# Substitutions in a minibinder against a Microviridae nonstructural protein

The target was a nonstructural protein from unclassified Microviridae, possibly a single domain of it.

Target sequence: MKYYTLFDRITREYGVMFTAVNDSDCKRKLAFSQKDNPFTRDLELWFVGEFNQDTAAFSQTDCPVFVALMDDVMATYSTPLGDTEC

Starting binder sequence: SKEREREAADLIREAQYVAARIEEHLENEDYEGASESFKKAVELAKAIIKISSSKMAKAIIRRLAKVYKKLREKYPGADPSFDEDVARMLEAIQ

Predicted starting complex, target first:
Amino acid sequence: MKYYTLFDRITREYGVMFTAVNDSDCKRKLAFSQKDNPFTRDLELWFVGEFNQDTAAFSQTDCPVFVALMDDVMATYSTPLGDTEC
Amino acid sequence: SKEREREAADLIREAQYVAARIEEHLENEDYEGASESFKKAVELAKAIIKISSSKMAKAIIRRLAKVYKKLREKYPGADPSFDEDVARMLEAIQ
């Protein structure tokens, strides 16, 4: 189970962590949950760690790992009909 | 101090973003773009080393060295001074 956060370039802070199966699952979930957020242009998606569900071990990255700009996520996944990459 | 800690975190975040940009340039076979971005990465690395010896600071320096290895492999004609820059960066975090 992978853990993510959104970095806000205006406040210069990382937000509350949330989970997804992988980067693609994370991006599609965020596109729906953030569709009414006018500030997505200021947000960056970062990966911060992984929880091993077999051992209950949490493995934090040494540094946050950049995944995507939220503008790019919204442009790719903004349409509920799966209009992606266009 | 809190101000220095935030400054270091900002530089580390920017360096991580630049590292991702270099990898994107390499994937697109834009070797000149990758080299220009790596110049920026070296500047950020020097600034980070100056103000931080944290675990995160060391991690981004090691990542930049790995990204450089990819750059040199795909673009042997890259600026030879980068070799010395990377060696000094790695020495600084020992």

All structures and outcomes here were predicted computationally, and none was checked by experiment.

## 1. R6E/K55L

I'd call R6E/K55L a loser for predicted binding against the starting design, the first incumbent. It reversed a charge on binder helix 1 and replaced a lysine on helix 3 with a hydrophobic leucine. Neither design could be placed reliably on the target, so no contacts explained the drop.

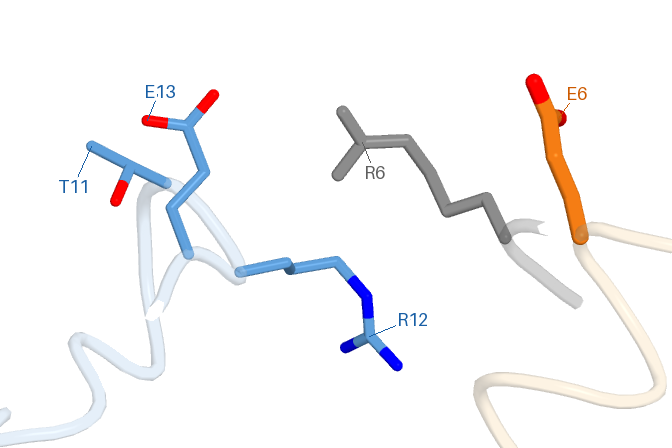
Binder substitution R6E with target T11, R12 and E13, showing the old side chain in gray, the new one in orange and target residues in blue. Only one of the repeated predictions is pictured each time, with dashes for its possible hydrogen bonds; the text follows the consensus of the predictions, so the two can differ.

## 2. R6A/R13Y

Versus the incumbent, R6A/R13Y was predicted to be the weaker binder. Two arginines on binder helix 1 gave way to a small side chain and an aromatic one. The binding mode stayed uncertain, and the effects of the two substitutions could not be separated.

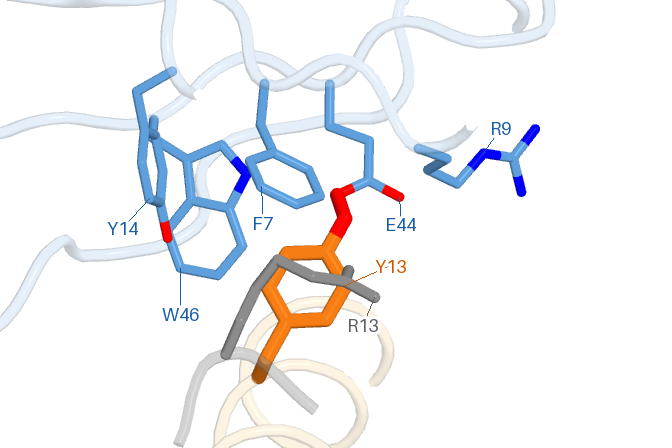
Binder substitution R13Y with target F7, R9, Y14, E44 and W46.

## 3. R13W

The R13W mutant was a weaker binder than the incumbent in the prediction. A bulky indole in place of the flexible, charged arginine on binder helix 1 was unfavorable by itself, though without a trustworthy pose I could not say why.

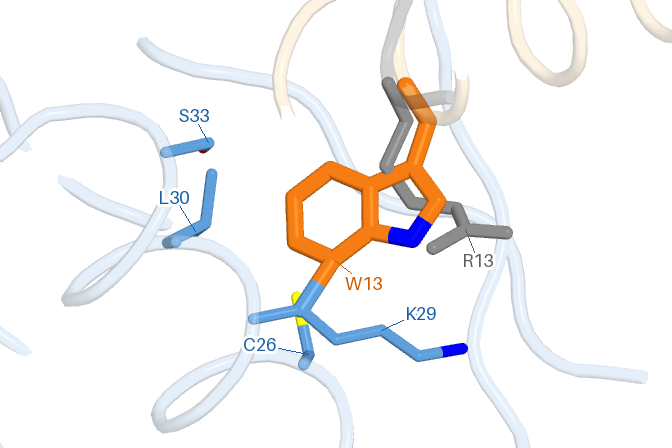
Binder substitution R13W with target C26, K29, L30 and S33, the old binder superimposed on the new pose.

## 4. K55M

K55M reduced computed target engagement relative to the incumbent. Methionine kept a long side chain on binder helix 3 but removed its positive charge. The complex remained too uncertain to interpret.

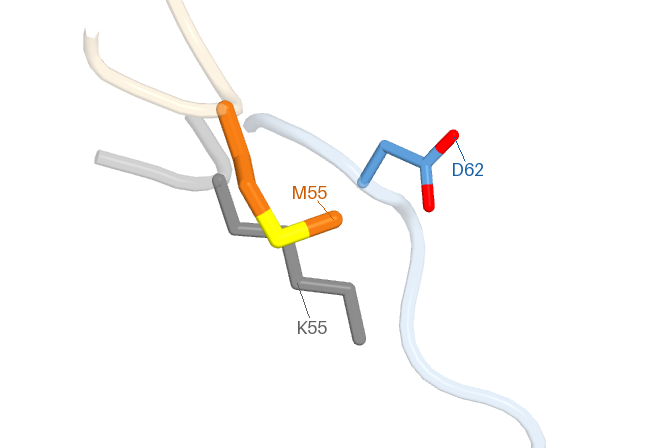
Binder substitution K55M with target D62.

## 5. Q16W/A59H

Q16W/A59H gave a worse predicted binder. It added bulky rings to binder helices 1 and 3, and no dependable pose emerged to show what either did. The starting design remained the incumbent.

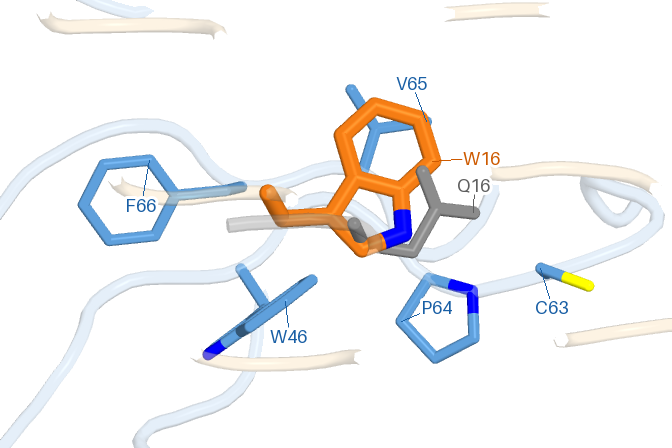
Binder substitution Q16W with target W46, C63, P64, V65 and F66.

## 6. Q16A/M56Q

Introduced into the starting binder, Q16A/M56Q was an improvement for predicted binding. The binder now took up a well-defined position. On helix 1, A16 rested against W46 in a target strand, while on helix 3, Q56 lay against C63 in a target loop.

A short alanine may have let the helix approach the broad tryptophan ring more closely than glutamine allowed. Position 56 became more polar at the same time, however, so the credit belonged to the pair. Both substitutions were carried forward.

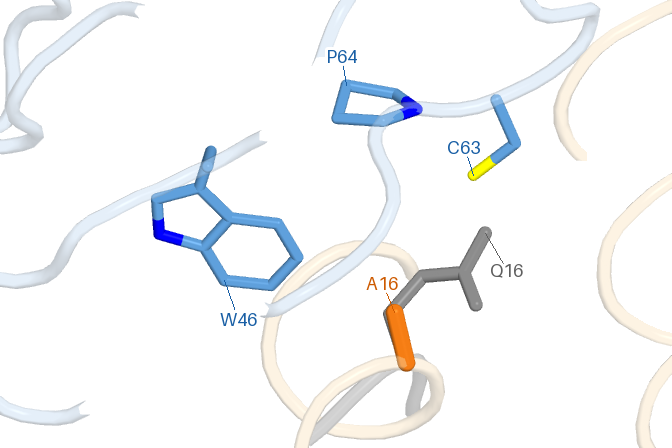
Binder substitution Q16A with target W46, C63 and P64.

## 7. R13H/R63E

I'd call R13H/R63E neutral for predicted binding. Binder R13 had leaned on target F7 and W46 and formed a salt bridge with E44. H13 contacted all three plus target Y14, and hydrogen-bonded to Y14 and E44. On binder helix 3, R63 had donated hydrogen bonds to the backbone of target C63 and P64, whereas E63 found no lasting partner.

The pose shifted as well. Binder A16 moved from target W46 to F66, binder Y17 left target F66 for L69, binder A20 also reached L69, and binder A59 lost target D62. The new contacts may have offset the lost ones. The incumbent stayed.

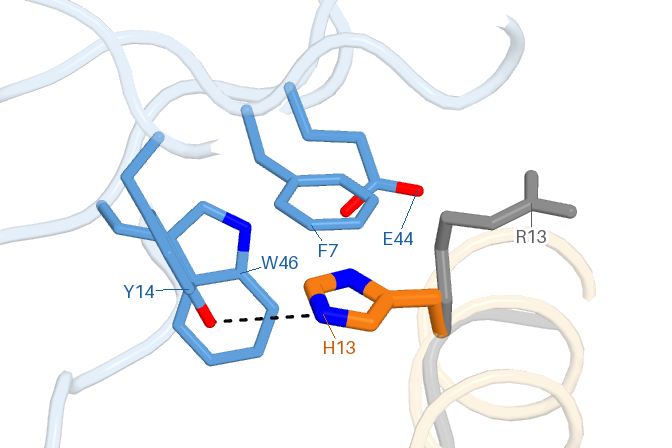
Binder substitution R13H with target F7, Y14, E44 and W46, the old binder superimposed on the new pose.

## 8. R13M/Y17G

Versus the incumbent, R13M/Y17G was predicted to be by far the weaker binder. Its placement on the target became unreliable. Methionine could not reproduce binder R13's salt bridge with target E44, and glycine removed the ring that binder Y17 had set against target F66. Glycine also tends to destabilize helices, so any of these changes to helix 1 could have contributed.

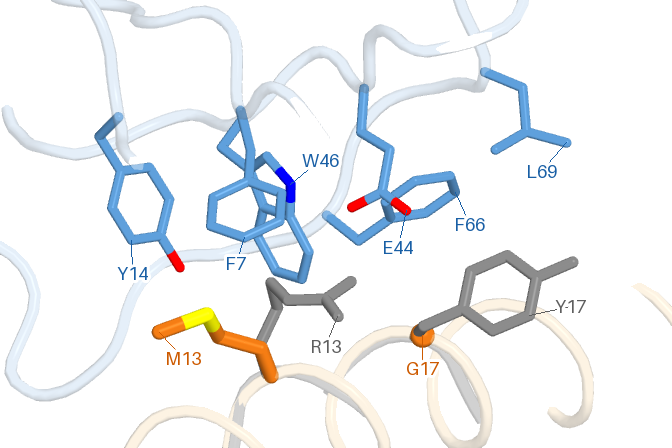
Binder substitutions R13M/Y17G with target F7, Y14, E44, W46, F66 and L69, the mutant superimposed on the earlier design's pose.

## 9. R6E/Q56K

The R6E/Q56K mutant was modelled as a much weaker binder than the incumbent. Binder R6 had only grazed target T11 and R12, while binder Q56 had sat against target C63. With one charge reversed and another added, the mutant had no clear binding mode, and I could not apportion the loss.

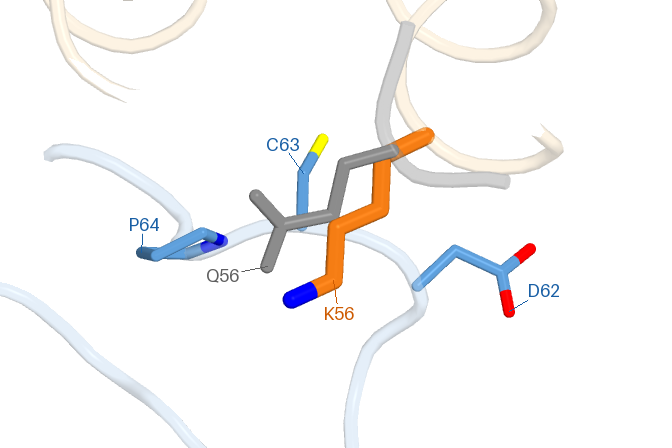
Binder substitution Q56K with target D62, C63 and P64.

## 10. R6E

R6E alone reduced predicted target engagement relative to the incumbent. The pose again became uncertain, which binder R6's marginal contacts with target T11 and R12 did not explain. The drop was smaller than with R6E/Q56K, suggesting that the lysine had added a cost in that pair.

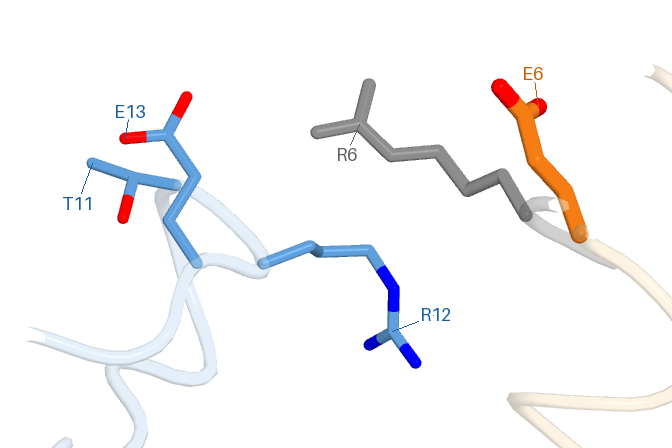
Binder substitution R6E with target T11, R12 and E13.

## 11. Y17I/Q56D

Y17I/Q56D gave a worse computed binder. Binder I17 kept the tyrosine's contact with target F66 and added W46. Binder D56, however, gave up the glutamine's packing against target C63 and only brushed D62. A short acidic side chain beside a target aspartate seemed a poor match, although this mutant did not isolate it.

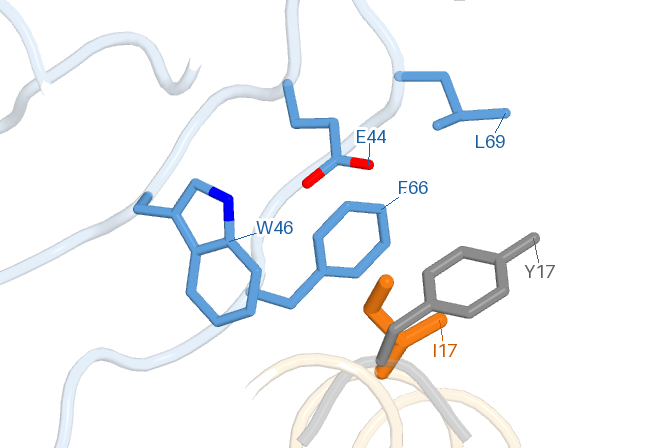
Binder substitution Y17I with target E44, W46, F66 and L69.

## 12. D10Y/A16I

Introduced into the incumbent, D10Y/A16I was a setback for predicted binding. On binder helix 1, Y10 traded the aspartate's salt bridge with target R12 for packing against target F7 and R12. Binder I16 still met target W46 and also reached C63 and P64.

Meanwhile, binder R63 lost its hydrogen bonds to the backbone of those loop residues, and binder A20 lost target F66. The branched isoleucine may have crowded the site, but the missing salt bridge was also a plausible cause.

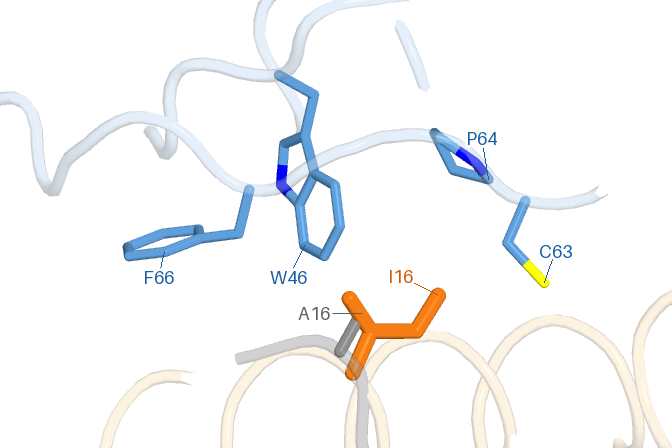
Binder substitution A16I with target W46, C63, P64 and F66.

## 13. A59W

I'd call A59W a heavy loser for predicted binding. On binder helix 3, A59 had fitted against D62 in the target loop, and with tryptophan there the binder could no longer be placed with confidence. I inferred that a space suited to a methyl group could not accommodate an indole.

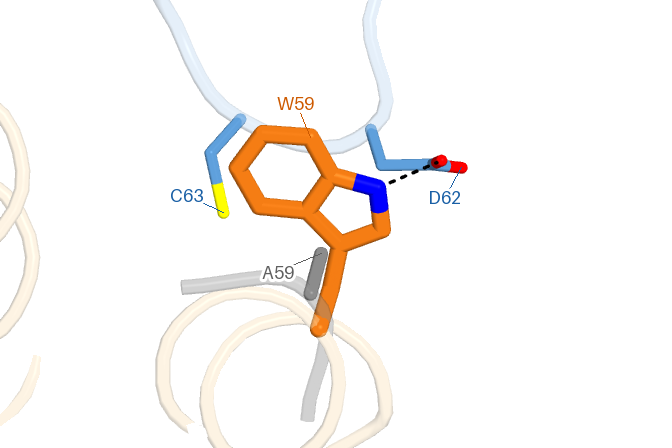
Binder substitution A59W with target D62 and C63.

## 14. R6N/R63K

Versus the incumbent, R6N/R63K was expected to be the weaker binder. Binder N6 lost the arginine's faint contact with target T11 and R12. Binder K63 merely skimmed target V65, without R63's hydrogen bonds to the backbone of target C63 and P64. Lysine kept the charge but lacked the broad guanidinium group that can span neighboring carbonyls. That may have mattered, though the substitution at position 6 could have shared the blame.

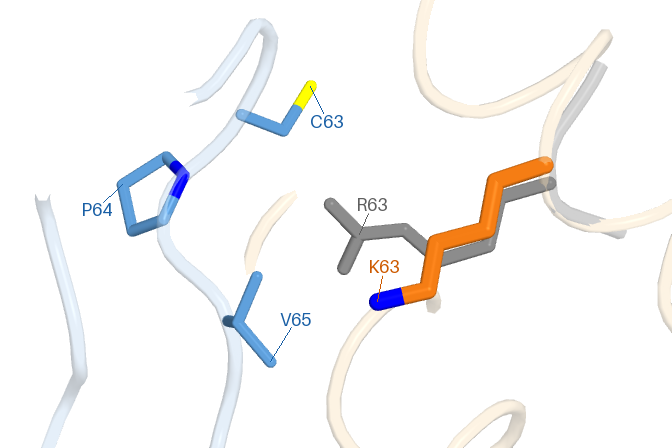
Binder substitution R63K with target C63, P64 and V65.

## 15. Y17R/A78V

The Y17R/A78V mutant was predicted to be a far stronger binder than the incumbent. Where binder Y17 had rested on target F66, R17 lay against both W46 and F66 and formed a salt bridge with target E44. Binder R13 gave up its own bridge to E44. Position 78, in a binder loop, made no persistent target contact as either alanine or valine.

Arginine seemed well suited to this patch, being long enough to run along aromatic rings and still deliver a charge to the nearby acid. The contacts thus pointed to Y17R, but an indirect effect of A78V was not excluded. Both joined Q16A/M56Q in the new incumbent.

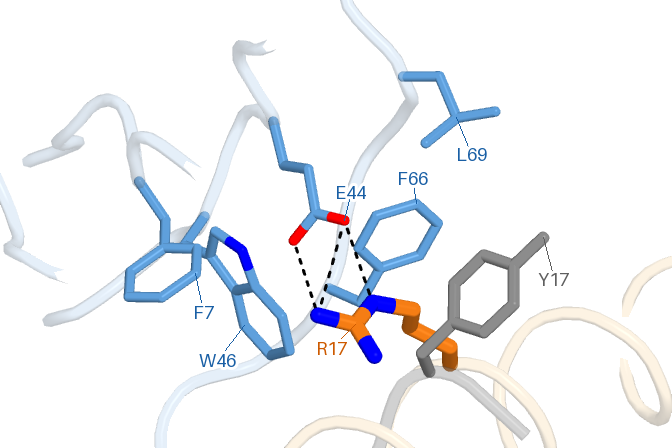
Binder substitution Y17R with target F7, E44, W46, F66 and L69.

## 16. R6E

R6E improved computed target engagement relative to the new incumbent. In that design, binder R6 pressed against target R12, bringing two positive charges together. E6 touched R12 only lightly, so relief of repulsion was a likelier explanation than a new salt bridge.

The same substitution had lowered predicted binding in mutant 10, where the arginine it replaced scarcely reached the target and there was presumably less repulsion to relieve. This time R6E was carried forward.

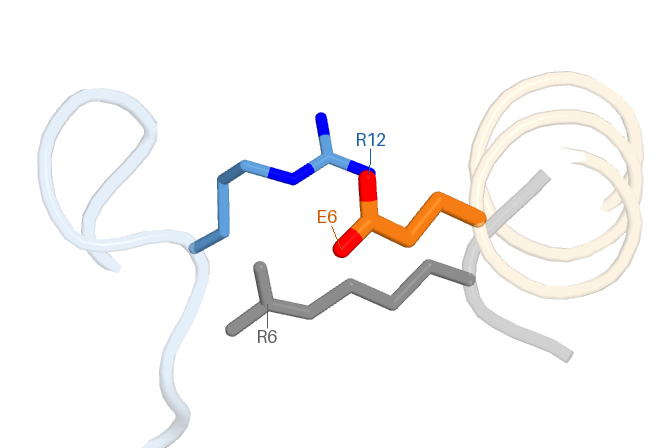
Binder substitution R6E with target R12.

## 17. A20D/A59Q

A20D/A59Q gave a far worse predicted binder. A20 on binder helix 1 had sat against target F66, and A59 on binder helix 3 against target D62. The mutant had no reliable pose. Burying a carboxylate against a phenyl ring is usually costly, and glutamine may have been too large beside the loop, but the two effects were not separated. Neither substitution was kept.

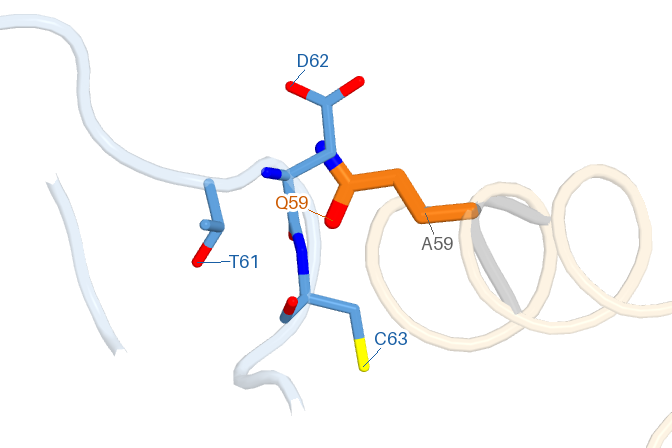
Binder substitution A59Q with target T61, D62 and C63, the mutant superimposed on the earlier design's pose.

## The final design and what the predictions favored

The best design overall was mutant 16, which carried R6E/Q16A/Y17R/M56Q/A78V relative to the start. Its predicted binding was far better than that of the starting design, and its interface was modelled with confidence.

Final binder sequence: SKEREEEAADLIREAARVAARIEEHLENEDYEGASESFKKAVELAKAIIKISSSKQAKAIIRRLAKVYKKLREKYPGVDPSFDEDVARMLEAIQ

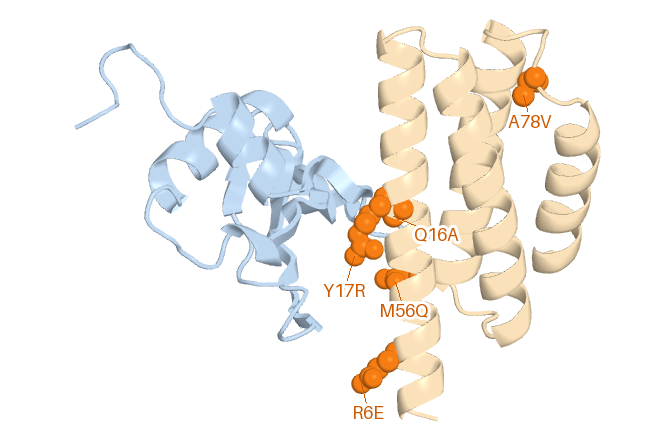
The whole final complex, with the target in pale blue, the binder in pale orange and the side chains that differ from the start as orange spheres.

Against the target's strands, the predictions favored a mixture of long charged side chains and small nonpolar ones on binder helix 1. Binder R17 paired with target E44 while covering W46 and F66, and binder D10 paired with target R12. Binder R13 lay on target F7 and W46 and hydrogen-bonded to Y14, despite sitting near the like charge of target R12. Binder A16 and A20 fitted against target W46 and F66, respectively.

Against the target's loop, they favored a close fit from binder helix 3. Binder Q56 and I60 met target C63, and the small binder A59 met target D62. Binder R63 hydrogen-bonded to the backbone of target C63 and P64 and packed against C63 and V65. This was not the only workable arrangement, since R13H/R63E fared about as well as its incumbent in a shifted pose.

The predictions disfavored bulk at binder position 59, most clearly tryptophan. On the weaker evidence of paired substitutions, they also disfavored large residues at binder position 16, tyrosine at 10, methionine at 13, glycine at 17, aspartate at 20, lysine at 63 and either charge at 56. Glutamate was preferred at binder position 6 only once the arginine there sat close to target R12, so a substitution rejected in one background was worth revisiting after the interface had changed.